Designing a minibinder against a DUF1919 protein

A phenylalanine near the start of the target's chain, flanked by a lysine and a leucine, sits where oily and charged surfaces meet. The target is a DUF1919 domain-containing protein from Bacillota, possibly a single domain of it, and the binder has 75 residues. Every structure and outcome here is computed, not measured.

Target sequence: MKMKFLSPTINLSFEMNEYIKFLQNIKWYLDQEIVEINDERFSFPTGMLGDIEIRFNHYKTFEEAVNKWNERKKRINWDNLFIMGIDGDGCTYESIRAFDALPYKNKVIFTHIPYPEFKSAFYIKGFEKEQGVKVLIYFKKQFFIRRYLDDFDYISFLNKGIIKGEKE

Starting binder sequence: MKTLYEELLELAKKRLEEDDHDVITDSYSDDGSYVPAFILSRDEEFTPDQAEIVELLFAFQTARGNDNGVYDPER

The predicted pose of the binder on its target:
Amino acid sequence: MKMKFLSPTINLSFEMNEYIKFLQNIKWYLDQEIVEINDERFSFPTGMLGDIEIRFNHYKTFEEAVNKWNERKKRINWDNLFIMGIDGDGCTYESIRAFDALPYKNKVIFTHIPYPEFKSAFYIKGFEKEQGVKVLIYFKKQFFIRRYLDDFDYISFLNKGIIKGEKE
Amino acid sequence: MKTLYEELLELAKKRLEEDDHDVITDSYSDDGSYVPAFILSRDEEFTPDQAEIVELLFAFQTARGNDNGVYDPER
Repeated sequence: MKMKFLSPTINLSFEMNEYIKFLQNIKWYLDQEIVEINDERFSFPTGMLGDIEIRFNHYKTFEEAVNKWNERKKRINWDNLFIMGIDGDGCTYESIRAFDALPYKNKVIFTHIPYPEFKSAFYIKGFEKEQGVKVLIYFKKQFFIRRYLDDFDYISFLNKGIIKGEKE
Repeated sequence: MKTLYEELLELAKKRLEEDDHDVITDSYSDDGSYVPAFILSRDEEFTPDQAEIVELLFAFQTARGNDNGVYDPER
């Protein structure tokens, strides 16, 4: 049977601290009308979602992005949320602490250095010289056998909320 | 040979409802550091096939352009 995507958050991004801010008050932000802006740093559409900037970096037009956002936000099953992120743009130690403290039962942030003190942090080896986790679909540098995405057990997380690695 | 984009599009046509086929689209990320907003919900447990498409969708959100998934050692 074919599945539906039950969330508005796909094909878009935030700066890290604004993603955390969104997650701290998600229902309030979902009630806001997105206002188009022109952020000259980016070639993709952007909008103001309340007081945070939403980056529609997988959409060609603002209108298409907002139409999908409004359609999909109605599909959310609030009893079965799963939050995923990476330690990208603007992420600091305090950002990861704030993410870990969020009241969501099932959340994971992928990190480029280890944080054993944070239950929701999962370290992806191979990005230690970067500013954060980069492109997960790339093969690791050694022998092109595994992609970075292969380090994490997604089915255990998506179905049981378990944060653990895959075997090689 | 198919790119990862083309493979994901074929999987989406097979496993997602038709009005969700647009989730496989071009990506653009100049610095590769954007935090993809990926909040999921579900009604029932995912089958292995469904979990696979979700995994690939999340990982693809970190990609640049129509990435074919081949490692570039210069990156």

That phenylalanine is the target's F5. The binder's D20 touches it while pairing with the target's R72 and R75, and the binder's F38 and L40 lie against it too. A long binder loop runs across the target into a short strand, and the second helix covers the target's L136, L149 and Y154. All mutations are in the binder, and each variant is built from and compared with the running best.

What happens when D26P puts proline in the long loop?

Result: the predicted effect is positive, and D26P is carried forward. Both residues make a backbone hydrogen bond to the target's H58, and the binder's F60 now also rests against that histidine. Proline restricts backbone motion, so it may help hold the loop in a suitable shape.

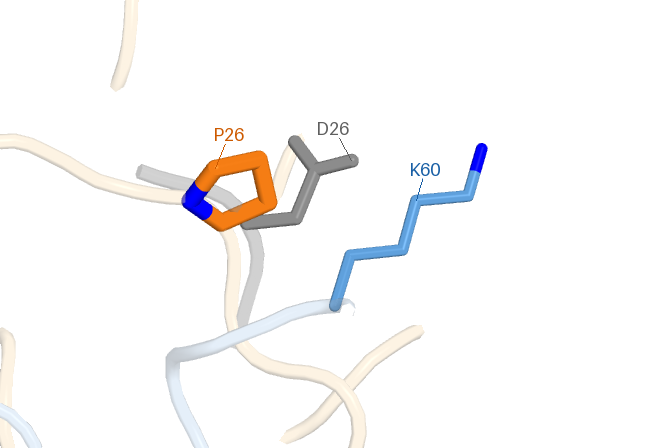
D26P near the target's K60, with the old side chain gray, the new one orange and target residues blue. Here and below, any dashes link polar atoms that lie close in one sampled model; the description keeps to bonds found in a majority of the models.

How do the loop mutations D22E, Y28S and F46I fare together?

Result: this variant is expected to be a much weaker binder. Y28 lies along the target's N57 through K60, whereas serine holds no lasting contact. E22 exchanges salt bridges with the target's K68 and R72 for one with K60, and approaches the like-charged E64. I46 keeps the target's L158 but loses M3. Any of these losses could contribute.

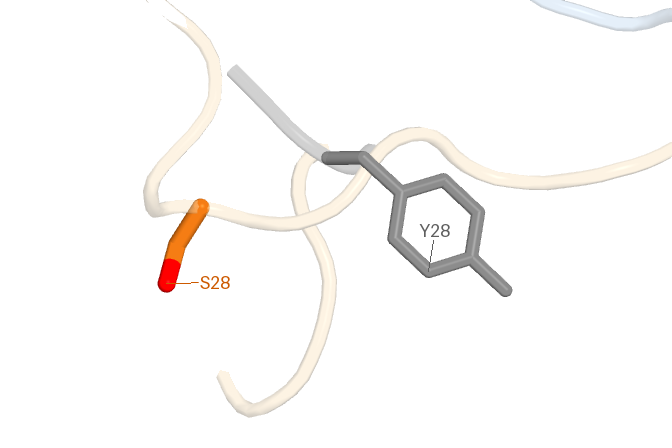
Y28S, with the old binder laid onto the new pose and no target residue near enough to draw.

What about A37I and R42D in loops, with A59S in the second helix?

Result: the combination is predicted to impair binding severely, and the binder cannot be placed reliably. In the running best, A37 sits against the target's F14 and Y19, R42 hydrogen-bonds to the backbone of its L158 and N159, and A59 touches its L136 and L149. Isoleucine may crowd the first site, aspartate lacks arginine's reach, and serine brings polarity to an oily patch.

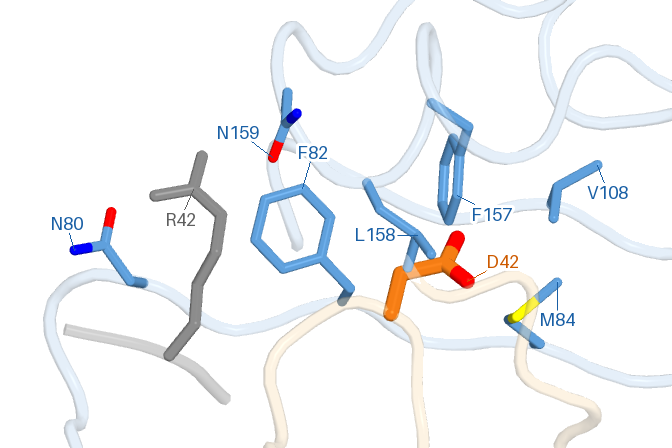
R42D laid onto the earlier pose, near the target's N80, F82, L158 and N159.

Where do R15V, F38Y and A59R take the design?

Result: the predicted effect is strongly negative, with no trustworthy arrangement of the complex. R15, in the first helix, binds the target's M3 through its backbone, which valine could also do. Likelier burdens are a new hydroxyl where F38 meets the target's F5, I10 and M84, and a long, charged side chain at position 59, though neither is tested alone.

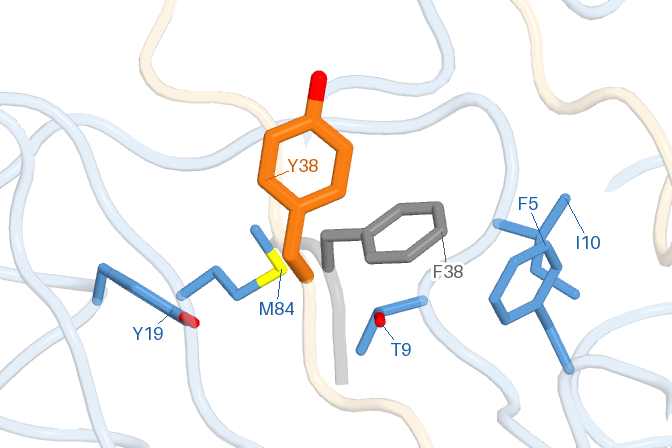
F38Y among the target's F5, T9, I10, Y19 and M84.

And if the mutations are R15H, G32T and A59G?

Result: this variant is predicted to improve binding, and all three join the running best. H15 preserves the backbone bond to the target's M3. In the long loop, T32 reaches the target's V135, where glycine only grazed I86. G59 largely gives up alanine's contacts, while the binder's L56 gains the target's I137. Added loop packing or a resettled helix could be responsible.

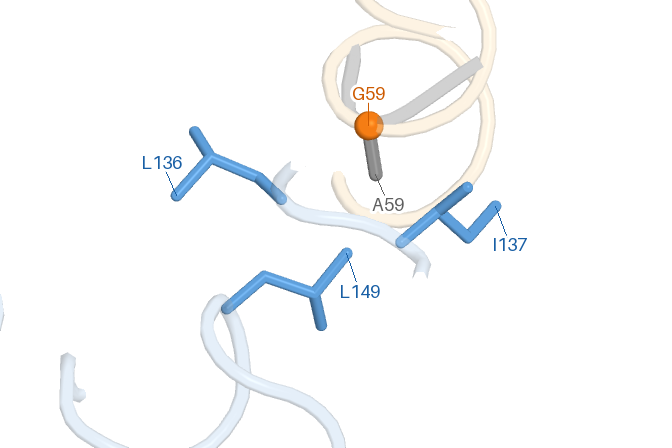
A59G beside the target's L136, I137 and L149.

What follows from L4R, S41L and E74D?

Result: a far weaker binder is expected, and no dependable pose emerges. L4, in the first helix, normally touches the target's I137, an oily partner poorly suited to arginine. S41, in the strand, hydrogen-bonds to the backbone of the target's L6 and N77, which a leucine side chain cannot do. E74D, near the binder's end, keeps the negative charge that lay close to the target's E130.

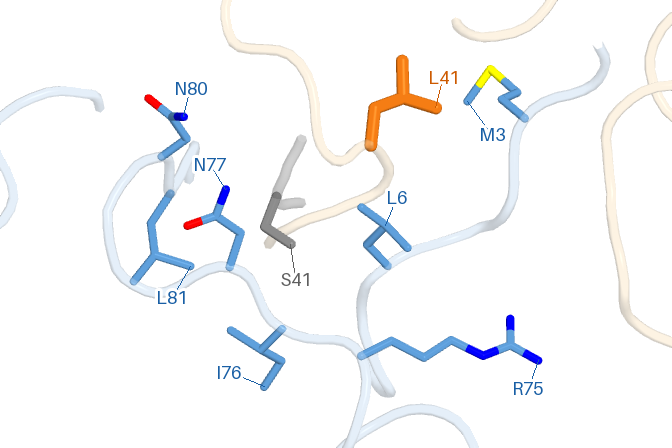
S41L laid onto the earlier pose, near the target's L6, I76 and N77.

How does the interface respond to D20G, E55R and R75E?

Result: these mutations are predicted to impair binding greatly, leaving the binder's position uncertain. Glycine removes the carboxylate that pairs with the target's R72 and R75. The binder's own terminal R75 had contacted the target's K141 and Y148. E55R, in the second helix, might seem attractive beside the target's D150, but any benefit is hidden in this combination.

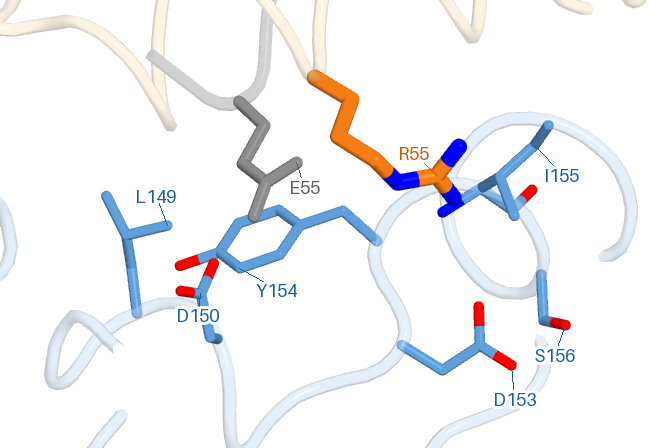
E55R laid onto the earlier pose, near the target's L149, D150 and Y154.

What does A37T do alone?

Result: the predicted effect is negative. Threonine still touches the target's F14 and Y19, but it bonds to the backbone of L12 through its side chain, replacing alanine's backbone pairing. The binder's V35 also loses its backbone bond with the target's F14. The branched side chain may be too large for this closely fitted stretch.

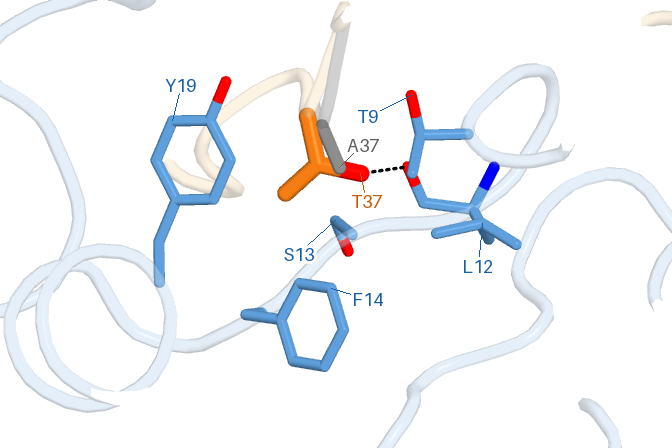
A37T among the target's T9, L12, S13, F14 and Y19.

What comes of L16F and D19E in the loop, with I39V in the strand?

Result: the variant is expected to be a stronger binder and becomes the running best. Leucine touched only the target's M3, while F16 also covers K4 and F5. The longer E19 adds a salt bridge to the target's K4 and keeps the one to R75. V39 retains the target's T9 and I83 and gains I26, but leaves Y19, F22 and L23. Broader coverage around the target's F5 is a plausible cause, though the mutations are not separated.

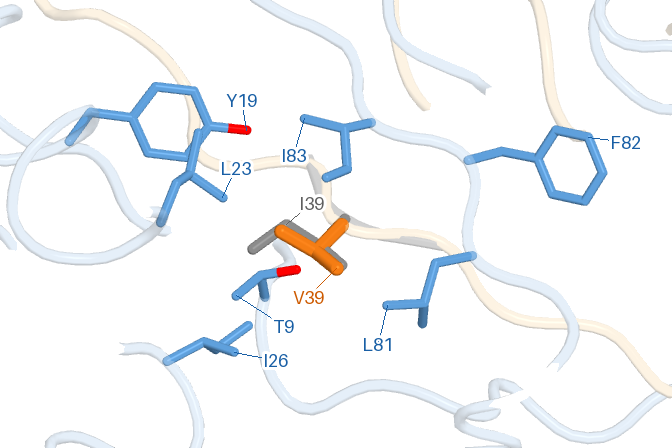
I39V near the target's T9, Y19, L23, I26 and I83.

How do R42P, I53L and F60H compare?

Result: they are predicted to impair binding. P42 still touches the target's F82 but loses the backbone pairing with N80 and arginine's bonds to L158 and N159, as might be expected of a residue with no hydrogen-bond donor. In the second helix, H60 only brushes the target's H58, where phenylalanine made firm contact. Position 53 contributes little contact with either side chain.

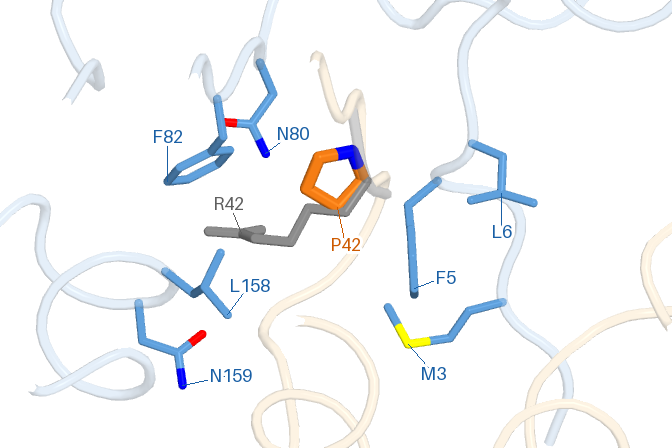
R42P near the target's N80, F82, L158 and N159.

What is the effect of H15F, E19L and Y28R?

Result: the predicted effect is heavily negative, and the complex has no reliable pose. Leucine cannot make E19's salt bridges with the target's K4 and R75. Arginine replaces the ring of Y28 with a positive charge near the target's K60. H15F alters a residue that binds through its backbone, so its share is harder to judge.

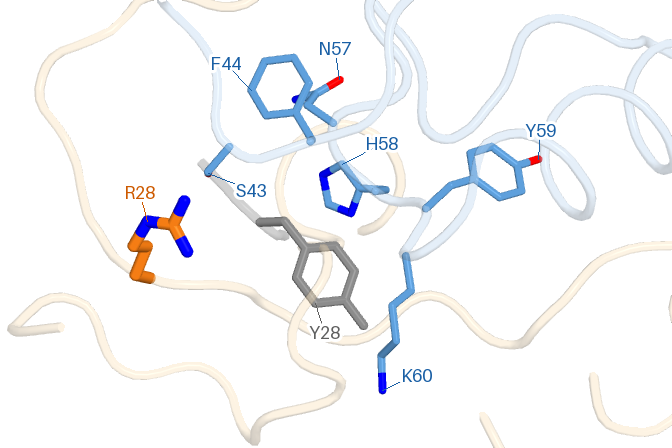
Y28R laid onto the earlier pose, near the target's N57, H58, Y59 and K60.

How does A37T behave now that V39 sits nearby?

Result: a weaker binder is again expected. This time threonine keeps the backbone pairing with the target's L12 and adds a bond to the backbone of F14. Farther off, the binder's Q61 and T62 stop packing against the target's I10 and L136. The local contacts do not explain the decline, but both comparisons favor alanine.

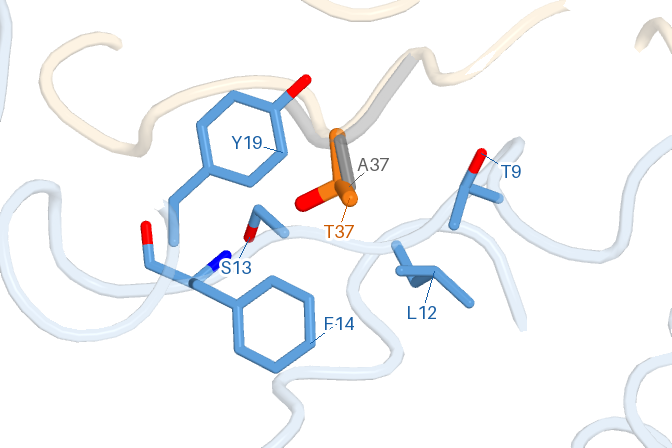
A37T in its new context, with the target's T9, L12, S13, F14 and Y19.

What about three loop mutations, D30S, V35K and D43E?

Result: the set is predicted to impair binding. V35 touches the target's M16 and Y19 and pairs with the backbone of F14. Lysine abandons these for the target's I86, D87 and V133, keeping G88. E43 retains the bond to the target's N77, and position 30 has no persistent contact either way, so V35K is the likeliest cause.

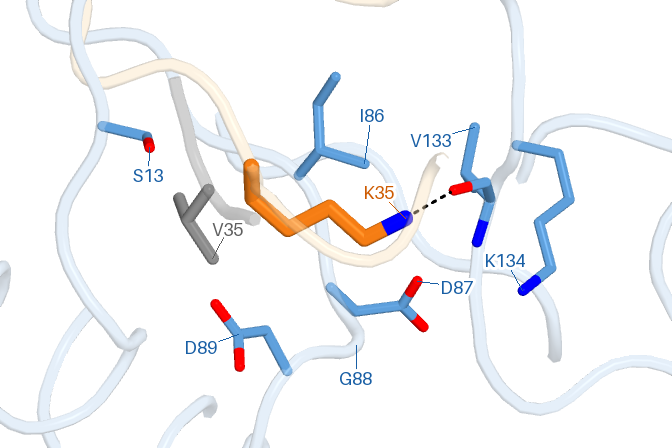
V35K near the target's I86, D87, G88 and V133.

What happens with F38L, V39A and P73S?

Result: this variant is expected to bind much more weakly. L38 keeps the target's M84 but no longer reaches F5 or I10. A39 keeps its backbone bonds but loses valine's packing against the target's T9, I26 and I83. Position 73 hardly meets the target in either form. The smaller side chains at 38 and 39 probably leave hydrophobic space unfilled.

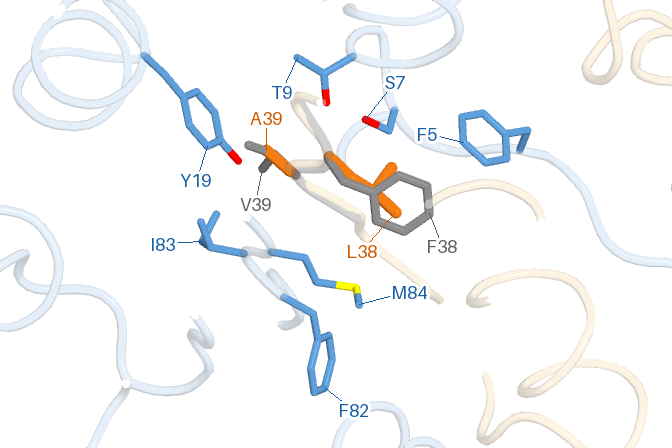
V39A and F38L near the target's F5, T9, I83 and M84.

How do K14R, E19D and E55D, which each keep their charge, turn out?

Result: the predicted effect is neutral, and the running best stays. D19 loses the bridge to the target's K4 but retains R75, suggesting that the K4 bridge is dispensable. D55 touches the target's L149 and Y154 as glutamate did, and position 14, in the first helix, still only skims the target's K2.

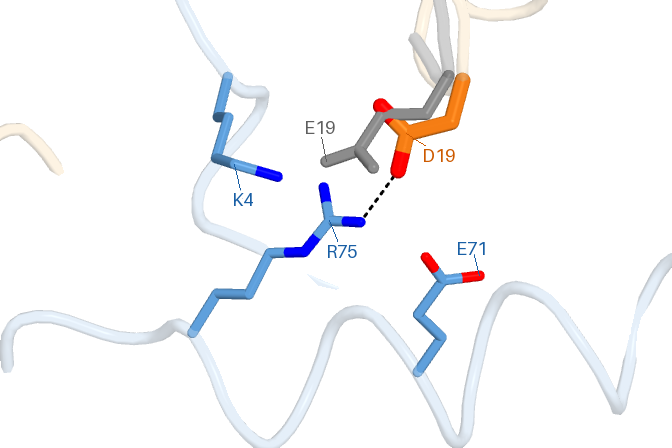
E19D with the target's K4, E71 and R75.

What do V23I, L40A and D72S bring?

Result: the predicted effect is negative. In the loop, I23 adds the target's I10 to valine's contacts. In the strand, A40 still touches the target's F5 and F82, while S72 loses a marginal contact with Y138 and F139. Alanine may fill its space less well than leucine, but the contacts give no clear explanation.

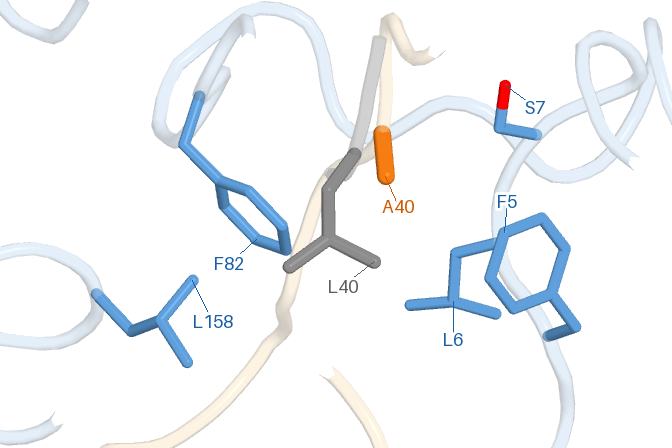
L40A near the target's F5, L6, F82 and L158.

The best design overall carries R15H, L16F, D19E, D26P, G32T, I39V and A59G. It is predicted to bind far better than the start, with a confidently modelled interface.

Final binder sequence: MKTLYEELLELAKKHFEEEDHDVITPSYSDDTSYVPAFVLSRDEEFTPDQAEIVELLFGFQTARGNDNGVYDPER

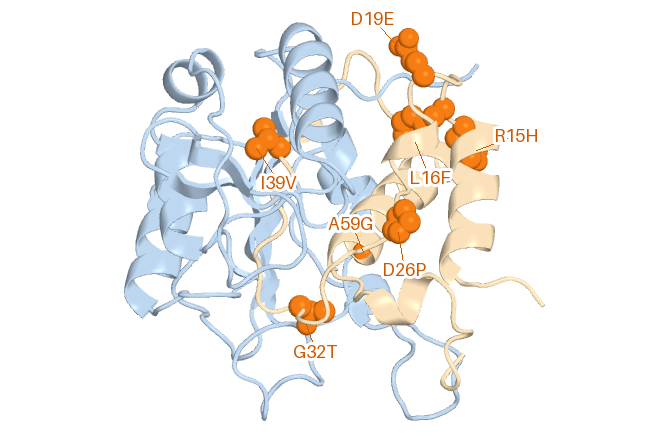
The final complex, with the target pale blue, the binder pale orange and side chains that differ from the start as orange spheres.

What does this target want from a binder? The predictions favor a closely fitted hydrophobic stretch: valine at binder position 35, alanine at 37, phenylalanine at 38, a branched side chain at 39 and leucine at 40. They favor S41 and R42 for hydrogen bonds to the target's backbone, and acidic residues at 19, 20 and 22 facing its K68, R72 and R75. Proline at 26 and tyrosine at 28 suit the region around the target's H58. F16, T32 and G59 belong to favored combinations, and the second helix supplies F58 against the target's M84 and F110.

The predictions argue against threonine at binder position 37. Less certainly, since these mutations came in groups, they argue against shrinking 38 and 39 together, putting charge into oily contacts, stripping the acidic loop, or removing the hydrogen-bond donors at 41 and 42.